Side-chain preferences of a nanobody against a clostridial DUF4258 protein

We start with a nanobody that sits against a largely helical face of its target, a DUF4258 domain-containing protein from Clostridia. All three CDR loops take part, along with a stretch of framework. Nothing here has been measured: the structures and every effect on binding are computed.

Here is the target: MNDFDIKMIKKLILKGQWLLSEHALDKLLERNLRIVDVLTSILNGEILEDYPDDPRGHSCLILGKKDNKYIHTVCGFQNKSLVIITSYIPELPKWIDERTRGGKYHE

And here is the starting nanobody: EVQLVESGGGLVQPGRSLTLSCAASGFPISTFFLGWYRQAPGKQRELVAAIGGNLTAYADSVKGRFTISRDNAKNSIYLQMNSLRPEDTALYYCAAEDVTILESYWGQGTQVTVSS

A model of the two together, with the target as the first chain:
């Protein structure tokens, strides 16, 4: 898998060919995010950053939107399925807006 | 028609247990993202326990005390609540989220009141 393609990612979501990692499920609870809002945001989203050297495997950051809230979702691939690794609402101090980092990248 | 009906709420003393039940009809719960939410007066609704695929997760405030489960044959979702505390007082909702069509189904809620 050389490149992430937002069209393929959206197709996998619509086919139900995705997985939620254990970490991602914990973060949804911690951050009070609903899975359908995360999925909706991916379906209207775009790839904001690419992480080919992520120690957890090649991943990307998707910027999307639901109900006037911006949602960031980190995704990877495993066995031809999309893996949702984490999701959050971008906030200070890490993000000064939905596209712009406020400092050094953190997980 | 899709329907979720909660039951099992009530008034209990601190330290006691309750089991909430949620009967689903109109869809099979086995393929849905399932959760129990709660909302106290003046607060946001919060997810306290969830089942997604083979994974379960709990909010830190209820870990070790609450257990979510499902019975696919009865098409029902349960929340076992042990060692109840006054701060657990809330309206509890079960929810089933269809991740294919991106729709959420909610019950009407069942009140749990923990008071000495």
């Amino acid at each position: 898998m050389n490149d992430f393609d937002i069209k393929m990612i959206k197709k996998l979501i619509l086919k139900g060919q995705w997985l939620l990692s254990e970490h991602a499920l914990d973060k949804l609870l911690e951050r009070n995010l609903r899975i359908v809002d995360v999925l909706t945001s991916i379906l209207n989203g775009e790839i904001l950053e690419d992480y080919p050297d992520d120690p957890r495997g090649h991943s990307c950051l998707i910027l999307g939107k639901k109900d006037n809230k911006y949602i960031h979702t980190v995704c990877g691939f495993q066995n031809k399925s999309l893996v949702i690794i984490t999701s959050y609402i971008p906030e200070l101090p890490k993000w000064i807006d939905e596209r712009t980092r406020g400092g050094k990248y953190h997980e | 028609e899709v329907q979720l009906v909660e039951s099992g709420g009530g008034l209990v003393q601190p330290g006691r247990s309750l089991t909430l039940s949620c009967a689903a009809s109109g869809f099979p719960i086995s393929t849905f993202f399932l959760g129990w939410y709660r909302q106290a007066p003046g607060k946001q609704r919060e997810l306290v326990a969830a089942i997604g695929g083979n994974l379960t997760a709990y909010a830190d405030s209820v870990k070790g005390r609450f257990t979510i489960s499902r019975d696919n044959a009865k098409n029902s979702i349960y929340l076992q609540m042990n060692s109840l505390r006054p701060e657990d007082t809330a309206l509890y909702y079960c929810a089933a989220e269809d991740v294919t069509i991106l729709e959420s189904y909610w019950g009407q809620g069942t009140q749990v009141t923990v008071s000495s």

We number sequentially along each chain, without an antibody scheme. In the binder's CDR1, F33 rests on target L25 and I35. In CDR2, L55 lies against target E22, and A57 against target L25 and L29. Framework residues R45 and L47 make backbone hydrogen bonds to target N32.

In CDR3, V99 and L102 cover a mostly nonpolar patch formed by target W18, I35, L39 and T40. Nearby, the target's R34 makes a salt bridge with binder E97 and a hydrogen bond with binder S104. Every mutation is in the binder, and each mutant is built on the running best and compared with it.

1. Looking at L102→I, the predicted effect on binding is unfavorable. Leucine in this CDR3 position reaches target L39 and T40, whereas isoleucine meets target V36 instead. The two are equally large, so shape is the likely issue: branching next to the backbone seems to put the bulk in a less useful place. We keep leucine.

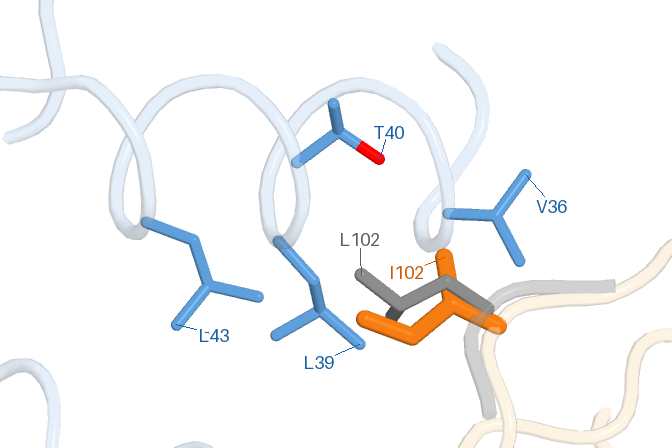
L102→I is shown with the old side chain in gray, the new one in orange, and target V36, L39, T40 and L43 in blue. Dashes in these pictures mark polar contacts in a single prediction; the description keeps to bonds found in a majority of the models.

2. With A57→M, the binder is predicted to be far looser than the running best. The CDR2 alanine sets its methyl group against target L25 and L29, but the methionine mutant cannot be placed reliably on the target. There may be too little room for a long side chain, even a hydrophobic one.

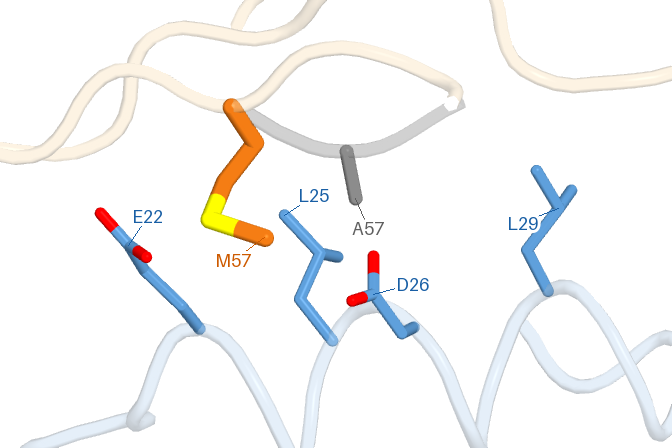
A57→M is shown with target E22, L25, D26 and L29.

3. For the binder carrying T56→R, the modelled association is on par with the running best. Threonine and arginine both just graze target L25, which suggests that this CDR2 position can hold extra length and charge away from the interface. With nothing gained, threonine stays.

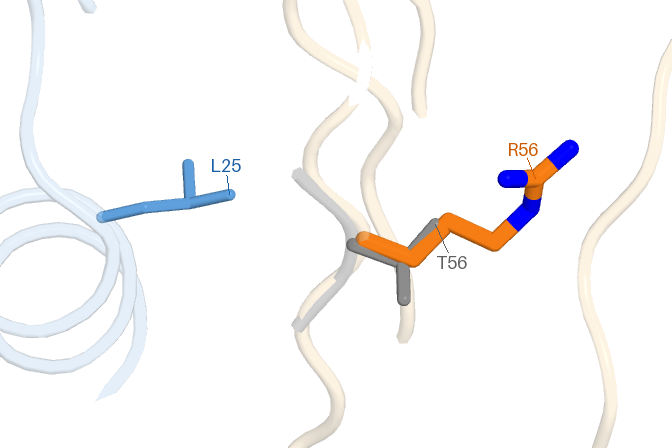
T56→R appears beside target L25.

4. For V99→I, the computed verdict on binding is unfavorable. Both CDR3 side chains touch target W18, I35 and L39, and binder L102 even adds a contact with target V36. The contacts alone don't explain the loss, though the extra carbon may crowd a site that valine already fills.

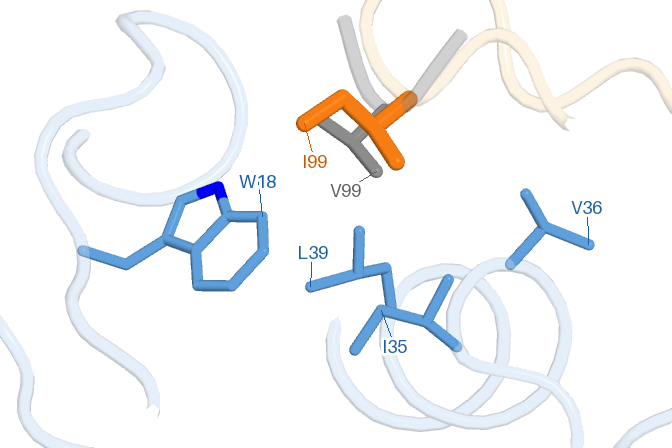
V99→I is shown among target W18, I35, V36 and L39.

5. The F33→L mutant is expected to bind far more loosely than the running best. The CDR1 phenylalanine spans target L25 and I35, and with leucine no dependable binding arrangement emerges. Since leucine is hydrophobic too, we can infer that the ring's breadth and reach matter here.

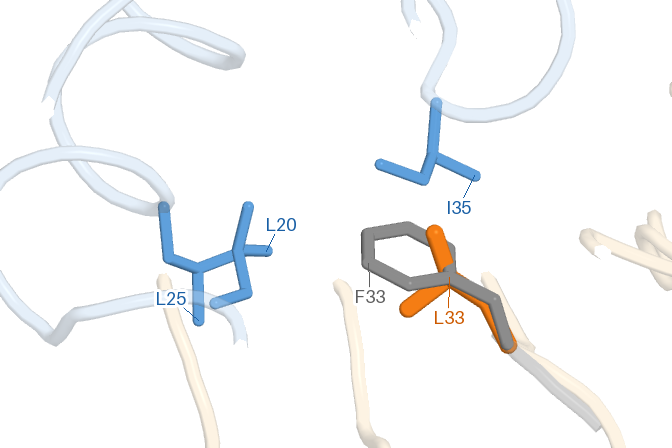
F33→L is laid onto the earlier design's pose, with target L20, L25 and I35.

6. With D98→L, predicted association is strongly disfavored relative to the running best. This CDR3 aspartate only skims target V36, yet replacing it leaves the binder's placement uncertain. So faint a contact cannot account for the result. Perhaps the aspartate helps shape the loop that presents its neighbors, E97 and V99.

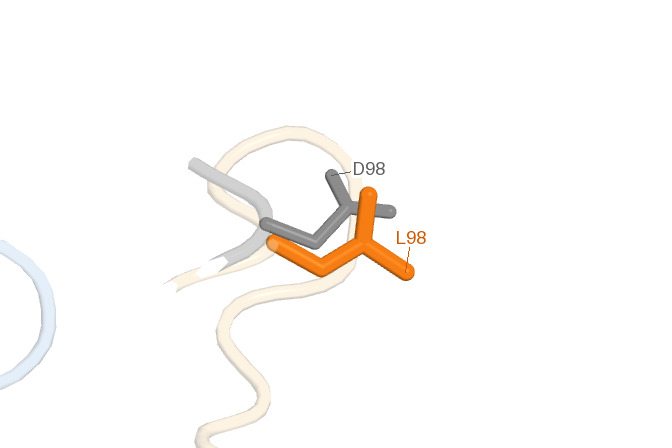
D98→L is shown with no target residue near enough to draw.

7. Looking at A57→G, the binding prediction is favorable. Alanine presses against target L25 and L29, while glycine only brushes them. Taken with the methionine result, this suggests a tight spot where less bulk lets CDR2 settle, although glycine's backbone freedom could also help. We carry G57 forward in the new running best.

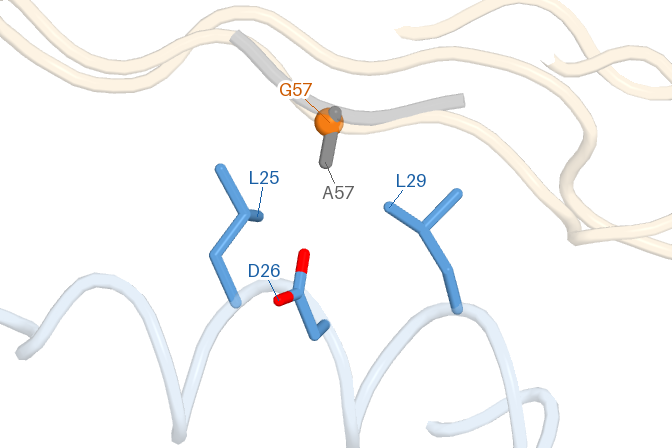
A57→G is shown with target L25, D26 and L29.

8. S104→V leaves predicted binding about level with the running best. The CDR3 serine's hydrogen bond to target R34 gives way to nonpolar contact with target R34 and V36. Binder E97 loses its salt bridge, but lies against target R34 and hydrogen-bonds to the backbone of target I35. Meanwhile, binder L55 picks up target L20, and binder V99 lets go of target I35. The gains and losses appear to cancel, and we keep serine.

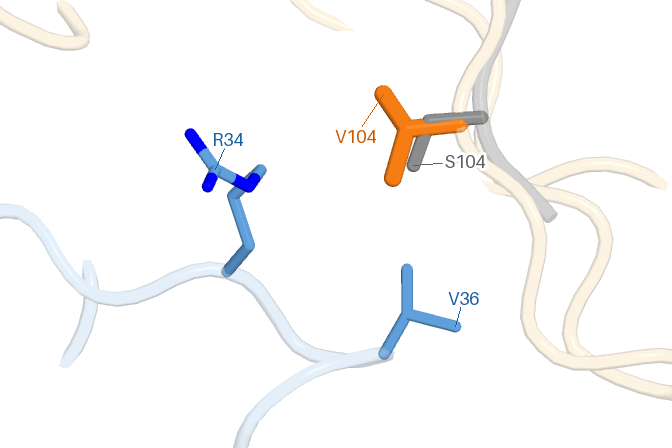
S104→V appears with target R34 and V36.

9. For the binder carrying D98→E, computed association is strongly disfavored. Aspartate's glancing touch on target V36 disappears, and binder L102 gains a contact with that same valine, which hardly explains so large a drop. Glutamate keeps the charge, so charge alone is not enough. Both replacements at this position fit the idea that the loop needs aspartate's particular geometry.

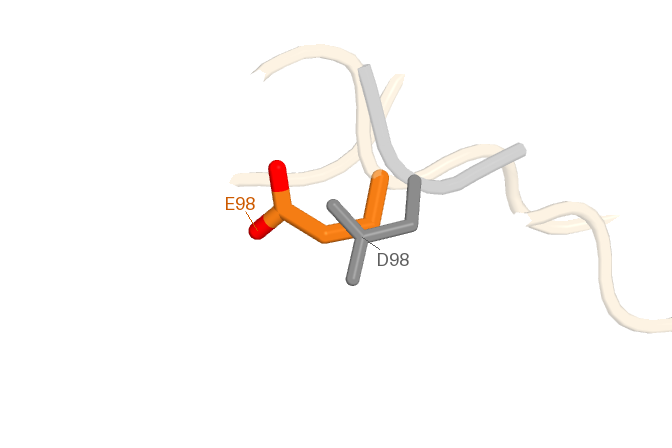
D98→E is shown with no target residue within drawing range.

10. For G53→Q, the modelled effect on binding is favorable. Glycine in this CDR2 position has no lasting contact with the target. Glutamine reaches a target strand, lies against its W18 and L19, and hydrogen-bonds to the backbone of its W18 and L20. An amide can both donate and accept hydrogen bonds, which plausibly suits exposed strand backbone. Q53 joins G57 in the running best.

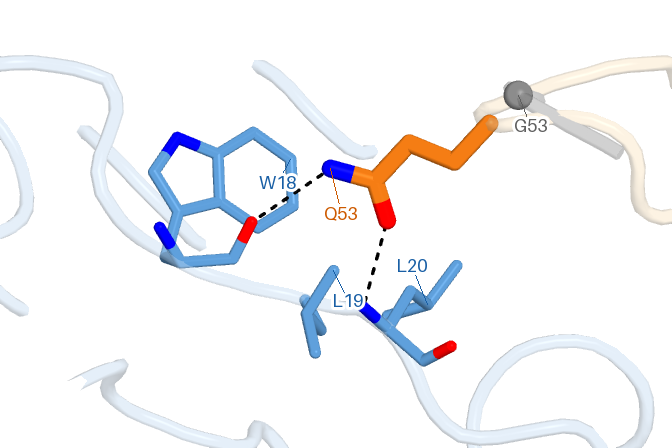
G53→Q is shown with target W18, L19 and L20.

11. With L55→Y, we get a binder predicted to be much looser than the running best. The CDR2 leucine lies along target E22, whereas tyrosine meets target L20, and binder Q53 loses its hydrogen bond to that residue's backbone. The bulky ring probably disturbs how the loop meets the strand.

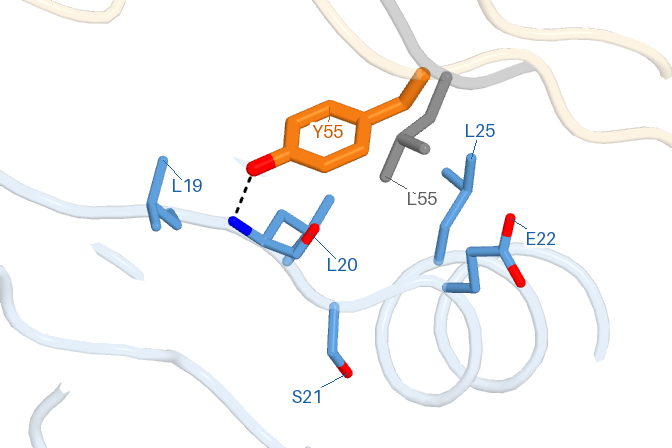
L55→Y appears with target L19, L20, S21, E22 and L25.

12. For the binder carrying G52→F, predicted association is favored over the running best. Where glycine makes no persistent contact, phenylalanine extends from CDR2 onto target W18 and L20. There is a price: binder F33 loses touch with target L20, and binder Q53 gives up both its packing and its backbone hydrogen bond with target W18. Covering these nonpolar side chains with a ring apparently outweighs that. We carry F52 forward with Q53 and G57.

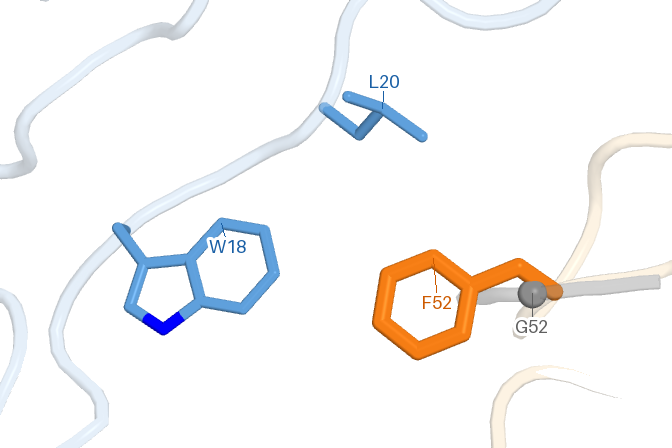
G52→F is shown beside target W18 and L20.

13. Looking at L55→V, the computed binding verdict is unfavorable. Valine retains leucine's contact with target E22 and adds one with target L25, so lost contacts are not the explanation. With tyrosine also disfavored, leucine's intermediate size and its shape may simply fit this place best of the three.

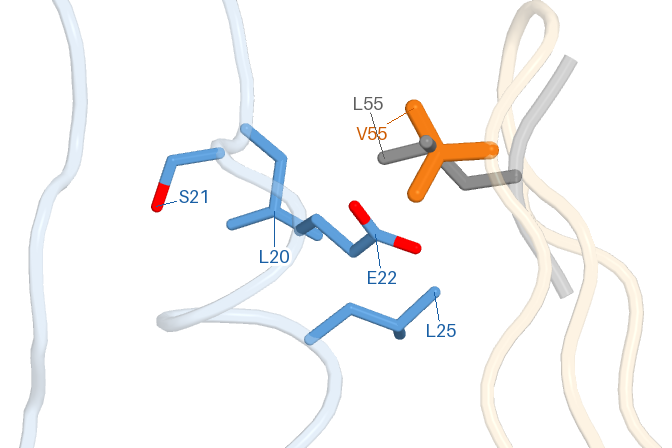
L55→V is shown with target L20, S21, E22 and L25.

14. The E97→I mutant is expected to be looser than the running best. Isoleucine preserves this CDR3 position's contacts with target I35 and V36, but cannot form the salt bridge to target R34. That lost charge pair is the likely cost. Glutamate serves both needs, offering carbon to the nonpolar residues and a carboxylate to the arginine.

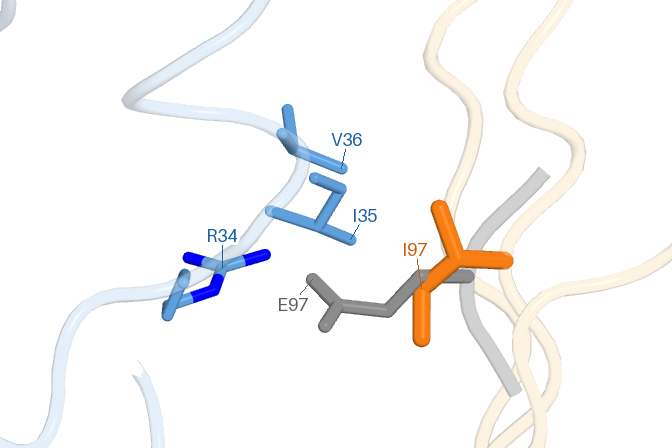
E97→I appears with target R34, I35 and V36.

15. With F33→I, modelled association is strongly disfavored. In the running best, the ring touches target L25, L28 and I35, and isoleucine holds only the last of these. The losses spread, as binder F52 leaves target L20 and binder E97 and V99 both leave target I35. Together with the leucine mutant, this suggests that F33 helps seat the loops on either side.

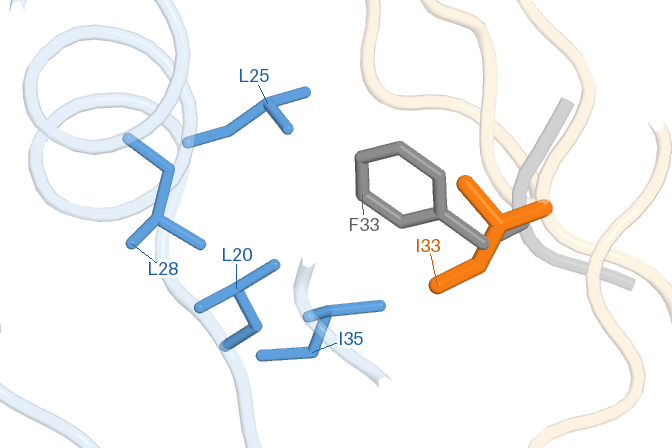
F33→I is shown among target L20, L25, L28 and I35.

16. For P28→T, the binding prediction is neutral. Neither residue keeps up any contact with the target from this part of CDR1, and the loop seems to manage without proline's rigidity. The running best keeps proline.

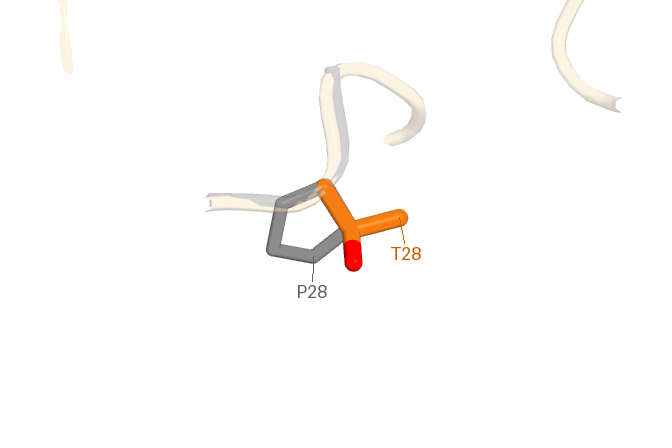
P28→T is shown with no target residue close enough to include.

17. Y58→F gives a binder predicted to be on par with the running best. Either ring makes only marginal contact with target L29 from this CDR2 position. The hydroxyl group therefore seems to contribute little to binding, and tyrosine stays.

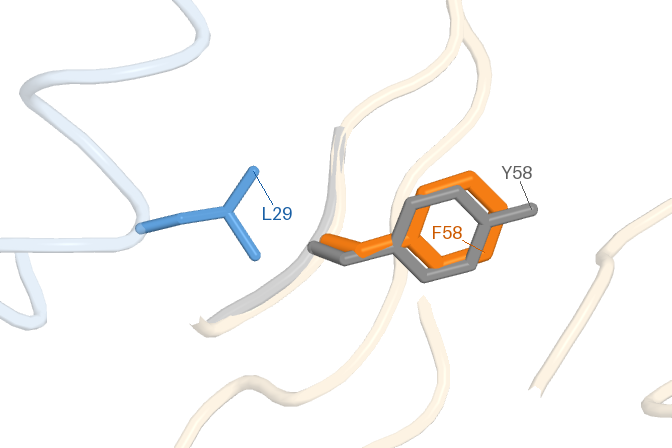
Y58→F appears beside target L29.

18. For the binder carrying F52→E, computed association is strongly disfavored relative to the running best. Glutamate still meets target L20, but loses the ring's contact with target W18. It also brings a charge to a nonpolar surface, where shedding water is probably costly. We keep phenylalanine.

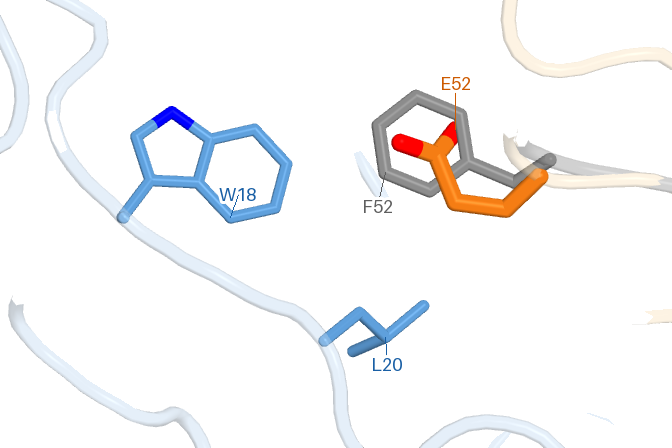
F52→E is shown with target W18 and L20.

The best design overall is thus G52→F + G53→Q + A57→G, with all its mutations in CDR2. It is predicted to bind far better than the start, and its interface is modelled with confidence.

Here is its sequence: EVQLVESGGGLVQPGRSLTLSCAASGFPISTFFLGWYRQAPGKQRELVAAIFQNLTGYADSVKGRFTISRDNAKNSIYLQMNSLRPEDTALYYCAAEDVTILESYWGQGTQVTVSS

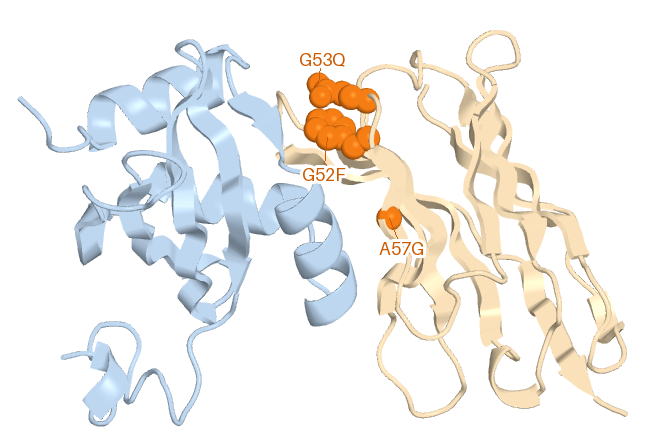
The whole final complex is shown with the target in pale blue, the binder in pale orange, and the side chains that differ from the start as orange spheres.

So what does this target want from a binder? The predictions favor aromatic rings over its nonpolar face, with binder F33 on target L25, L28 and I35, and binder F52 on target W18 and L20. Around them, they favor closely fitted aliphatic side chains: binder V99 against target W18, I35 and L39, binder L102 against target L39 and T40, and binder L55 along target E22.

On the polar side, they favor an acid at binder position 97 to pair with target R34, while the hydrogen bond from binder S104 can be traded for nonpolar contact. The framework's backbone hydrogen bonds to target N32 remain, though no mutant tests them. Glutamine at binder position 53 helps when introduced, but is not among the main contacts of the final design. The predictions also favor binder G57 and D98, even though both scarcely meet the target.

What they disfavor in the binder is bulk at 57, a charge in place of the ring at 52, an aliphatic side chain at 33, a large ring at 55, and either leucine or glutamate at 98. Even conservative swaps at 55, 99 and 102 weaken predicted binding, so on this surface a hydrophobic side chain also has to have a shape that fits.